# Substitutions in a nanobody against a Knr4/Smi1-like protein

The target is a Knr4/Smi1-like domain-containing protein from Alphaproteobacteria.

Target sequence: MTPEDRKSLLVDFNGNPPATPASLRLFEMTAGLALPQDYVDFLRYENGGEGFIGSAYLILWRVEELLELNRAYQVTDYAPGLLLFGSDGGGEAFAFDRRSDIAPVVLVPFVGMDLKLIRPLASTFTAFLEAMPRLSI

Starting nanobody, numbered sequentially rather than by an antibody scheme: EVQLVESGGGLVQAGGSLGLSCSASGLTISGYALGWYRQAPGKQREFVARITDDGIAYYADTVKGRFTISRDNAKNTVYLQMNSLKPEDTAVYYCSSDYKGILQYWGQGTLVTVSS

Backbone model:
């Protein structure tokens, strides 16, 4: 994704200020895991935010919020291997499925969260963003 | 127990206006985002509008410029002002609340019918 394509795709998305290198390092140290590089690049551009990508509404959390929100929803208990990173605002969570080395993006419900209910969305975070204008979510 | 109760629905002619309200109980809406969704017969529920805790509003393209969402934290209420109504706006309208896109609460809905 070129910077021009990213800017056009995010025109209706109200992004937070960029994540700092310190906040990204703190996440990796505390979680004991590395985030996908294209997601890190996005966080360094905008540290989450909310708004529209195409006609799809998204809430993407700040990197500093990820562990607390995943813990609050007991993701380790209900959907082991997922790392939630946002919401569609309508009851579905966006997650990296870390059971796979490529950590594809999936959708999972907040209520009744279960690995059996996941729906694949994209193979990468970048592909996930590019697909939003064409997805019915 | 949390309850969101919508009111203000009814029958209105095309081109008319209607104001909806949603009162919350069991929840102080400060700190929460609030929204409106709608569902027409035989269709999936669709996003209409959302207002953040700090008052930033978002609208679906189909209602932008015609609908206005607002909140009154002191009255624990969210509003949807609907102007220039069209028959395709006919639906059951649902109030919602969430914290960071999670912990969704939903009202029971109020019917809006727009006649041609």
């Amino acid at each position: 994704m070129t910077p021009e394509d990213r800017k056009s795709l995010l025109v209706d998305f109200n992004g937070n200020p960029p994540a700092t290198p310190a906040s990204l390092r703190l996440f990796e140290m505390t979680a004991g895991l590395a985030l996908p590089q294209d997601y890190v690049d996005f966080l360094r551009y905008e540290n989450g935010g909310e708004g529209f990508i195409g006609s799809a509404y998204l809430i993407l959390w700040r990197v500093e919020e990820l562990l607390e929100l995943n813990r609050a929803y007991q993701v380790t208990d209900y959907a082991p291997g997922l790392l939630l990173f946002g919401s569609d605002g309508g009851g579905e969570a966006f997650a990296f499925d870390r059971r796979s080395d490529i950590a594809p993006v999936v959708l999972v419900p907040f209520v009744g969260m279960d690995l059996k209910l996941i729906r694949p969305l994209a193979s990468t975070f970048t592909a996930f963003l590019e697909a939003m204008p064409r997805l019915s979510i | 127990e949390v309850q969101l109760v919508e009111s203000g629905g009814g029958l209105v002619q095309a081109g008319g206006s209607l104001g909806l309200s949603c009162s919350a109980s069991g929840l102080t809406i400060s700190g929460y985002a609030l929204g409106w969704y709608r569902q027409a017969p035989g269709k999936q529920r669709e996003f209409v509008a959302r207002i953040t805790d700090d008052g930033i509003a978002y609208y679906a393209d189909t209602v932008k410029g015609r609908f206005t969402i607002s909140r009154d934290n002191a009255k624990n209420t969210v509003y949807l002002q609907m102007n220039s109504l069209k028959p395709e706006d006919t639906a059951v309208y649902y109030c919602s609340s969430d914290y960071k896109g999670i912990l969704q609460y939903w009202g029971q809905g109020t019917l809006v019918t727009v006649s041609s």

All structures and changes in binding described here are computed predictions, not measurements.

## Candidate 1: I56F, Y59L and L103Y

Combining I56F and Y59L in CDR2 with L103Y in CDR3 gives a better predicted binder than the starting nanobody. The binder's Leu103 rested against target Tyr73, whereas the new Tyr103 forms a backbone hydrogen bond with that helix residue. Elsewhere, binder Phe47 now meets target Tyr57, binder Trp106 meets target Gly90, and binder Gln104 hydrogen-bonds to the backbone of target Gly91.

The CDR2 changes leave little trace, since positions 56 and 59 only graze target Asn14 and Phe52, respectively, both before and after. The gain cannot be assigned to any one substitution, and all three are carried forward as the current lead.

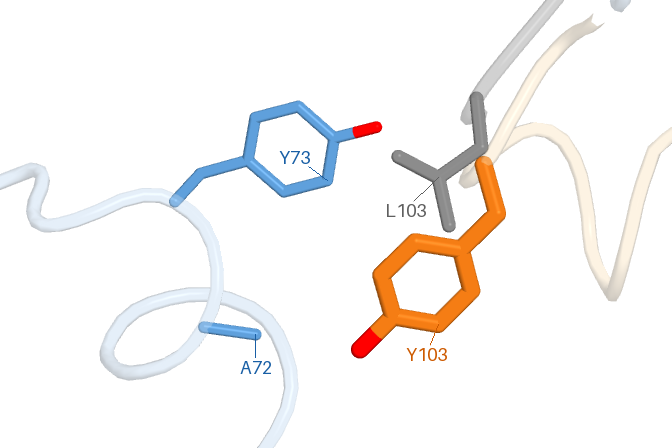
L103Y beside target Ala72 and Tyr73, with the old side chain in gray, the new one in orange and target residues in blue. These views use one predicted model apiece and draw its polar contacts as dashes; only those that persist from model to model count as bonds in the text.

## Candidate 2: I102A and Q104F

The CDR3 pair I102A and Q104F is predicted to be beneficial. Binder Ile102 lay against target Trp61, Tyr73 and Phe110; the smaller alanine keeps Trp61 and picks up Leu69. Binder Phe104 cannot make the glutamine's hydrogen bonds to the backbone of target Gly89 and Gly91, and instead lies against Gly89. Because glycine has no side chain, it can offer exposed backbone to a flat ring.

The neighbors adjust as well. Binder Gly101 takes over a backbone hydrogen bond to target Trp61 from binder Lys100, which also loses its salt bridge to target Glu65. Binder Tyr37 and Tyr103 gain packing with target Gly89 and Leu69, respectively. Moving bulk from position 102 to 104 may seat the loop well enough to outweigh the lost polar contacts. This candidate becomes the current lead.

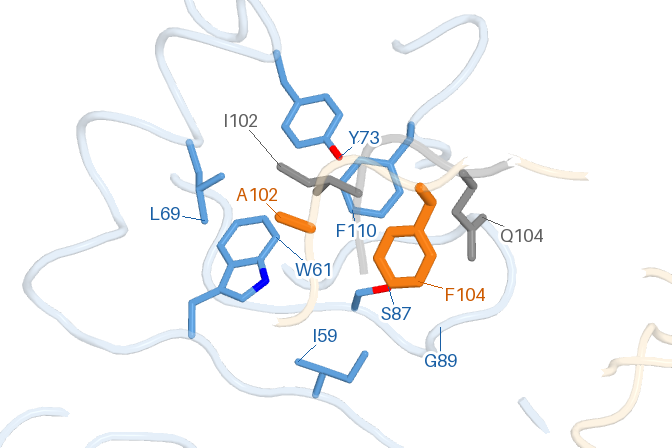
Q104F and I102A among target Ile59, Trp61, Leu69, Tyr73, Ser87, Gly89 and Phe110.

## Candidate 3: T52I, F56I and Y58F

With T52I, F56I and Y58F in CDR2, the nanobody is a much poorer predicted binder. In the current lead, Tyr58 spreads across target Glu50, Gly51, Phe52 and Tyr57 and hydrogen-bonds to target Asn14. Phenylalanine preserves the packing but, lacking the hydroxyl, loses that bond.

Binder Ile52 presses a nonpolar side chain against the charged target Glu50, which threonine scarcely reached, while position 56 remains at the fringe. Both the missing hydroxyl and the crowding of a carboxylate are plausible costs, but neither can be separated from the effect of F56I. None of the three is kept.

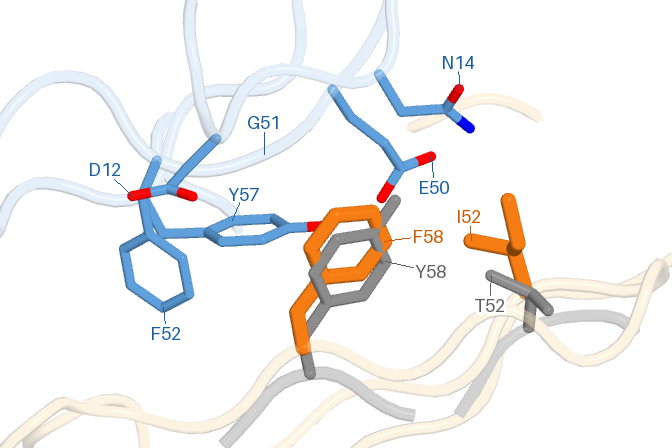
Y58F and T52I with target Asp12, Asn14, Glu50, Gly51, Phe52 and Tyr57.

## Candidate 4: F56I and L59Y

Restoring two starting residues through F56I and L59Y is predicted to be strongly deleterious. The contacts do not explain this: either way, these binder positions only brush target Asn14 and Phe52. An influence on the shape of CDR2 is possible. The result does show that at least one of the CDR2 substitutions from candidate 1 matters in the current lead, which retains Phe56 and Leu59.

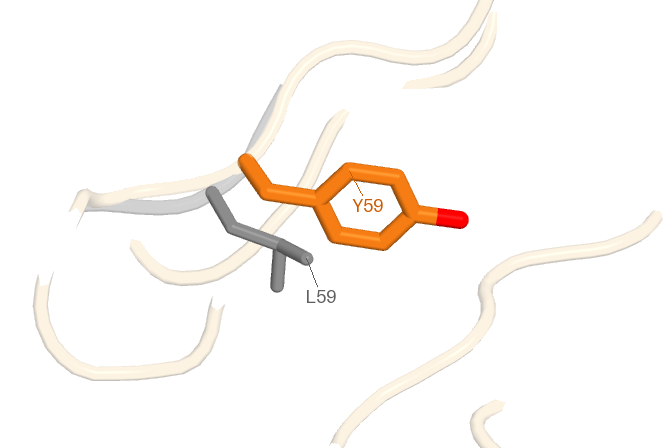
L59Y on the binder, with no target residue near enough to be drawn.

## Candidate 5: Y58K, L59T and G101S

Y58K, L59T and G101S together make a far poorer predicted binder. The variant cannot be placed reliably on the target, so only the former contacts can guide an explanation. Lysine removes the ring with which binder Tyr58 covered the target's strands, and serine adds a side chain where binder Gly101 approached target Trp61 with its backbone. Either could be costly, as could the loss of the binder's peripheral Leu59. The current lead stands.

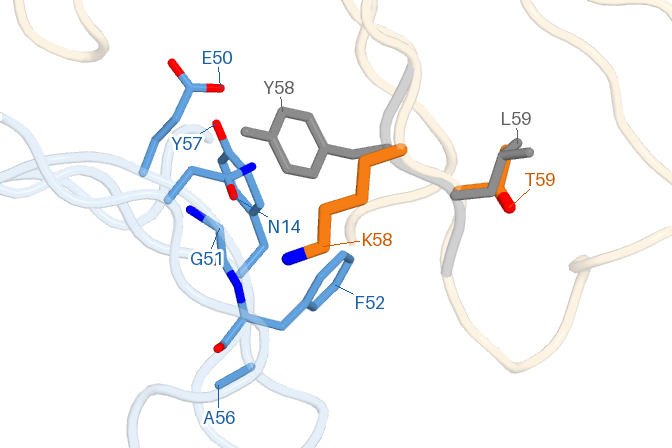
Y58K and L59T, laid onto the earlier design's pose, near target Asn14, Glu50, Gly51, Phe52, Ala56 and Tyr57.

## Candidate 6: G101D

The single substitution G101D is predicted to be deleterious. The glycine's backbone hydrogen bond to target Trp61 disappears, the aspartate finds no lasting partner, and the nanobody shifts on the target. Binder Tyr103 loses its hold on target Leu69, Ala72 and Tyr73. New contacts, from binder Ala102 to target Ala72 and from binder Phe104 to target Gly90 and Gly91, do not make up the difference.

Here the effect belongs to one position. Glycine's small size or backbone freedom probably lets CDR3 lie close to the target in a way that a charged side chain does not. Gly101 is retained.

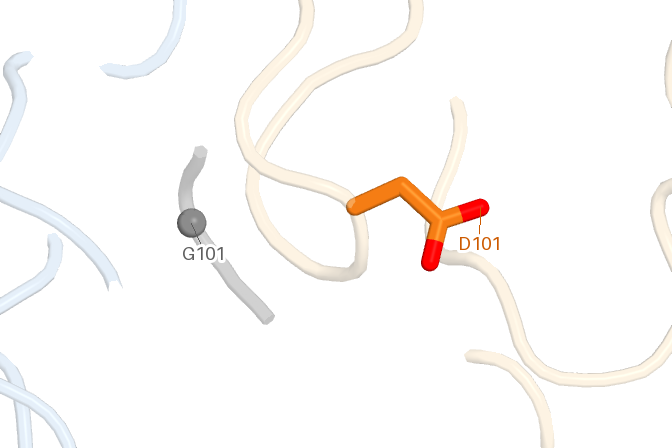
G101D, with the old binder laid onto the new pose and no target residue close enough to show.

## Candidate 7: Y58K and L59M

Pairing Y58K with L59M yields a much poorer predicted binder. Again no dependable model of the complex emerges, this time with binder Gly101 intact, so CDR2 changes alone can have this effect. Methionine is a fairly conservative replacement for leucine, which directs suspicion toward the loss of the Tyr58 ring and its hydrogen bond to target Asn14. That remains an inference, since binder position 59 also changes. Both substitutions are discarded.

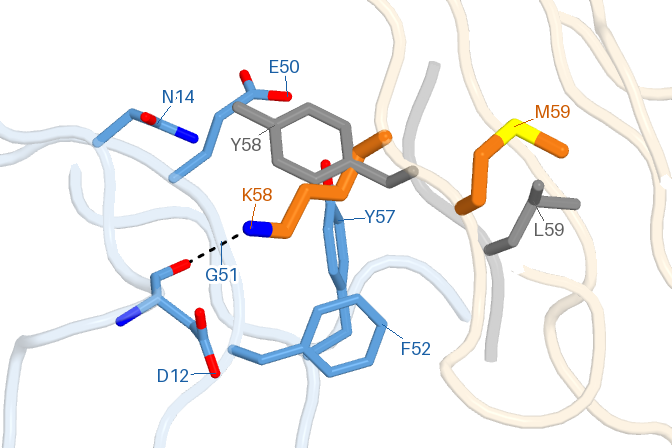
Y58K and L59M alongside target Asp12, Asn14, Glu50, Gly51, Phe52 and Tyr57.

## Candidate 8: R50K, Y58R and F104L

The combination of R50K, Y58R and F104L is predicted to be highly deleterious. Its position on the target is uncertain, but all three replaced residues had clear roles. Binder Arg50 formed a salt bridge with target Glu50 and both hydrogen-bonded to and leaned on target Tyr57. Lysine keeps the charge but lacks the flat guanidinium group suited to such combined duties.

The other substitutions remove the aromatic rings that faced the target's strands and its Gly89. Their separate costs are unknown, and the current lead is unchanged.

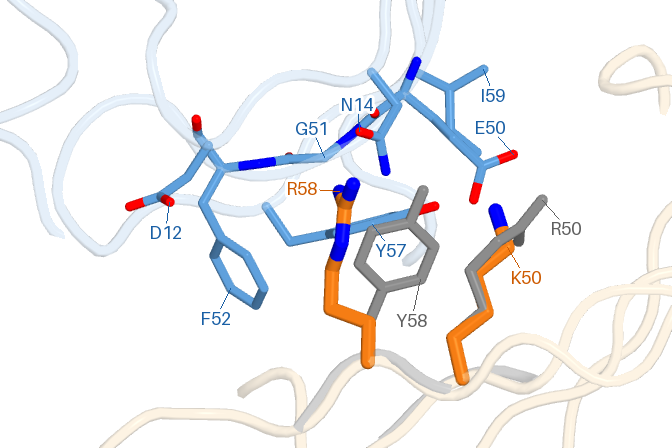
Y58R and R50K, superimposed on the earlier design's pose, with target Asn14, Glu50, Phe52, Tyr57 and Ile59 among the residues drawn.

## Candidate 9: T52K and K100R

Introducing T52K in CDR2 and K100R in CDR3 produces a better predicted binder. Where Thr52 hardly reached target Glu50, the longer lysine lies against it and forms a salt bridge. Binder Lys100 had only glancing contact with target Trp61 and Glu65, and arginine restores the Glu65 salt bridge lost in candidate 2.

Binder Arg100 also comes near the positively charged target Arg62, but any repulsion appears to be outweighed. Matching long basic side chains to the target's glutamates is a reasonable explanation, although the share of each is unresolved. Both substitutions enter the current lead.

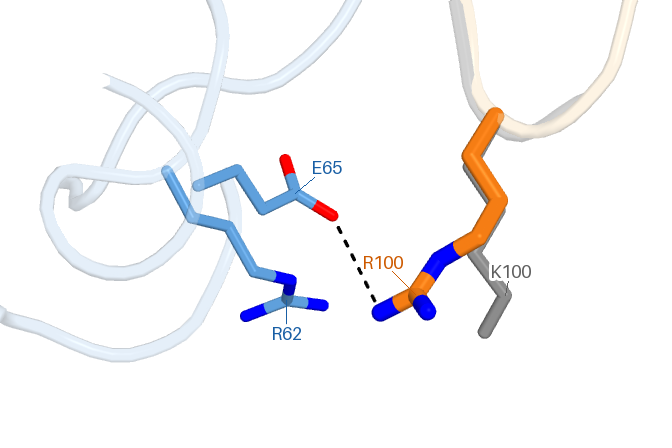
K100R next to target Arg62 and Glu65.

## Candidate 10: F56I and Y103L

The reversions F56I and Y103L give a poorer predicted binder. Binder Leu103 keeps the backbone hydrogen bond to target Tyr73 and rests against that residue, but gives up the tyrosine's packing with target Leu69 and Ala72. Binder Trp106 also loses contact with target Gly89.

Reduced coverage of the helix could account for the decline. However, F56I also appeared in candidates 3 and 4, and it may contribute despite its marginal contact with target Asn14. Neither reversion is adopted.

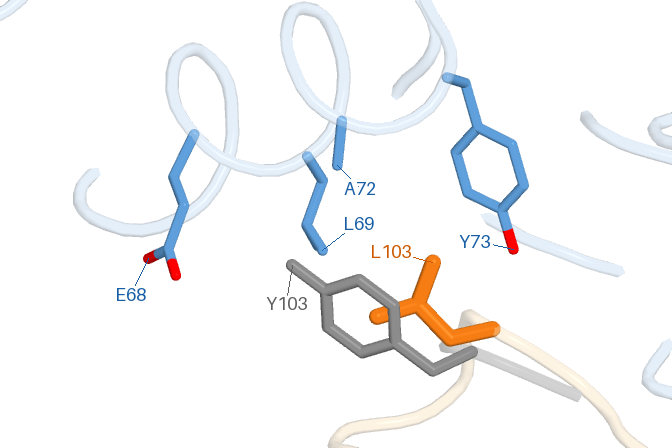
Y103L beside target Glu68, Leu69, Ala72 and Tyr73.

## Candidate 11: K52P

On its own, K52P is predicted to be deleterious. Short and uncharged, proline loses the salt bridge and nearly all contact with target Glu50. Binder Arg50 gains packing with target Ile59, while binder Trp106 loses it with target Gly89. The result is consistent with a useful charge pair at binder position 52, although proline also constrains the backbone and might distort CDR2. Lys52 stays.

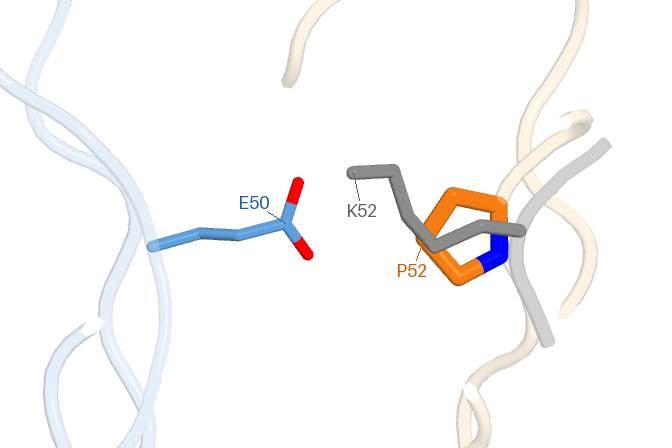
K52P with target Glu50.

## Candidate 12: Y58R and R100Q

A nanobody carrying Y58R and R100Q is a far poorer predicted binder. No trustworthy bound arrangement is found. In the current lead, Tyr58 hydrogen-bonds to target Asn14 and Glu50 as well as covering the strands, and neutral glutamine cannot reproduce the salt bridge from Arg100 to target Glu65. Either loss may matter. The presence of a nearby target glutamate seems too little reason to trade a well-packed ring for a positive charge. The current lead is kept.

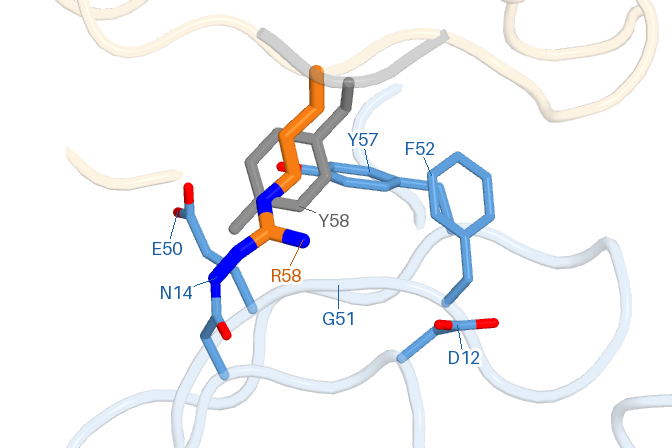
Y58R with target Asp12, Asn14, Glu50, Gly51, Phe52 and Tyr57.

## Candidate 13: L59Y and Y103F

Together, L59Y and Y103F are predicted to be deleterious. The contacts offer little explanation. Binder Phe103 preserves the packing with target Leu69 and Ala72 and the backbone hydrogen bond to Tyr73, and even adds packing with Tyr73. Binder position 59 still only skims target Phe52.

Since L59Y also occurred in candidate 4, leucine may be preferred there, but a role for the hydroxyl of binder Tyr103 cannot be excluded. Both substitutions are set aside.

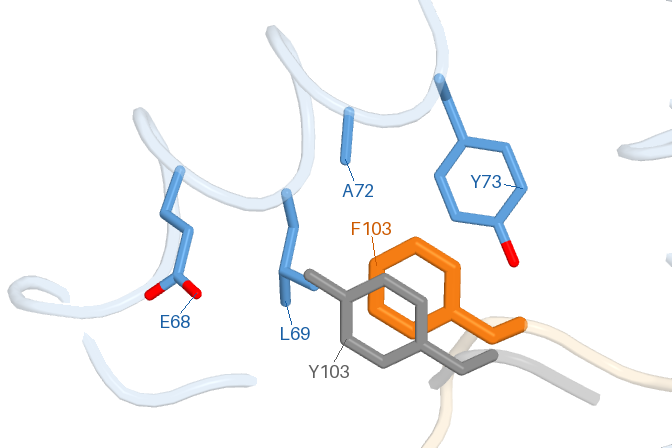
Y103F near target Glu68, Leu69, Ala72 and Tyr73.

## Candidate 14: F56D, Y58A and Y103E

F56D, Y58A and Y103E result in a much poorer predicted binder. The complex is too uncertain for new contacts to be read. Alanine cannot cover the strand surface as binder Tyr58 did, and glutamate is an unlikely partner for the nonpolar target Leu69 and Ala72. The added negative charges may also be repelled by a site containing target Glu50, Glu65 and Glu68. The current lead keeps all three aromatic residues.

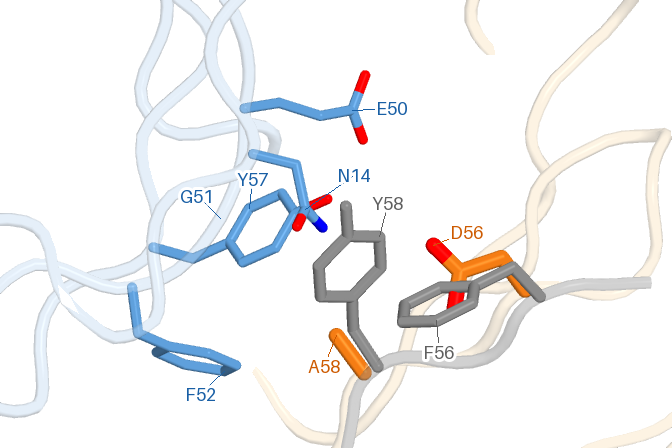
Y58A and F56D with target Asn14, Glu50, Gly51, Phe52 and Tyr57.

## Candidate 15: D98S

The CDR3 substitution D98S is predicted to be beneficial. Neither aspartate nor serine makes a persistent contact with the target, so the effect appears indirect. Binder Phe104 gains packing with target Ile59, and binder Tyr58 gains a hydrogen bond to the backbone of target Glu50. Serine may let the loop settle differently, or removing a negative charge may ease the approach to an acidic site. This candidate becomes the current lead.

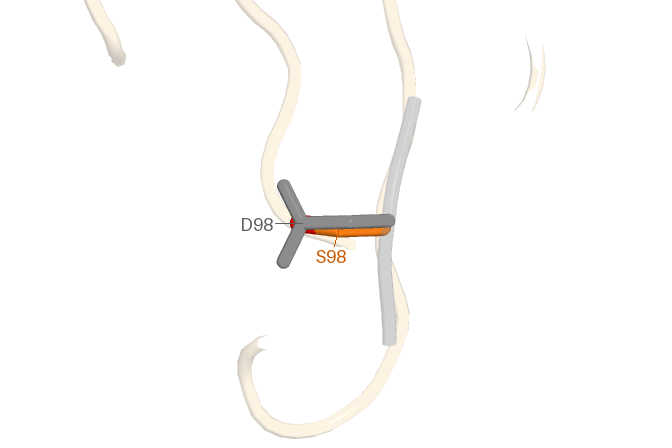
D98S on the binder, with no target residue within drawing range.

## The final design

Candidate 15 is the best design overall and a far better predicted binder than the starting nanobody, although its interface is modelled with only moderate confidence. It carries T52K, I56F, Y59L, D98S, K100R, I102A, L103Y and Q104F.

Final sequence: EVQLVESGGGLVQAGGSLGLSCSASGLTISGYALGWYRQAPGKQREFVARIKDDGFAYLADTVKGRFTISRDNAKNTVYLQMNSLKPEDTAVYYCSSSYRGAYFYWGQGTLVTVSS

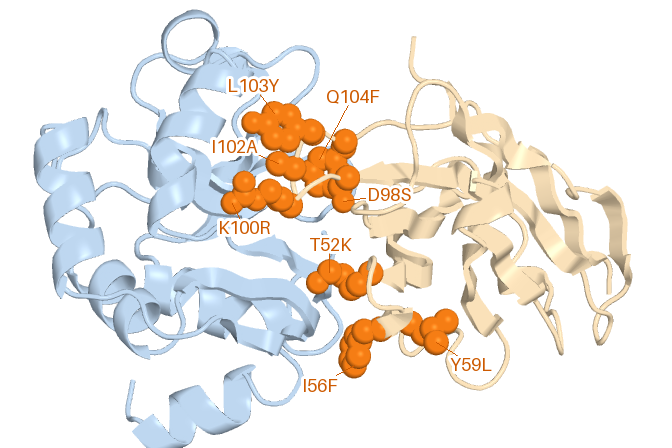
The whole final complex, with the target in pale blue, the binder in pale orange and side chains that differ from the start as orange spheres.

## What this target wants from a binder

On the target's strands, the predictions favor tyrosine at binder position 58, with its ring across target Glu50, Gly51, Phe52 and Tyr57 and a hydrogen bond to Asn14. Every candidate that replaces it is a much poorer predicted binder, though none changes it alone. Long basic side chains suit the target's glutamates, with binder Arg50 and Lys52 facing Glu50, and binder Arg100 facing Glu65.

In CDR3, the predictions favor small residues followed by aromatic ones. Binder Gly101 and Ala102 lie against target Trp61, binder Tyr103 covers the helix at target Leu69 and Ala72, and binder Phe104 meets target Ile59, Ser87, Gly89 and Phe110. The unaltered framework completes the interface, with Tyr37 and Trp106 on the target's glycine-rich loop and Phe47 on its strands. Binder Ser98 and the Phe56 and Leu59 pair are also preferred, despite little or no direct contact.

The predictions argue against aspartate at binder positions 98 and 101, proline at 52, and combinations that trade the interface's aromatic rings for charged or much smaller side chains.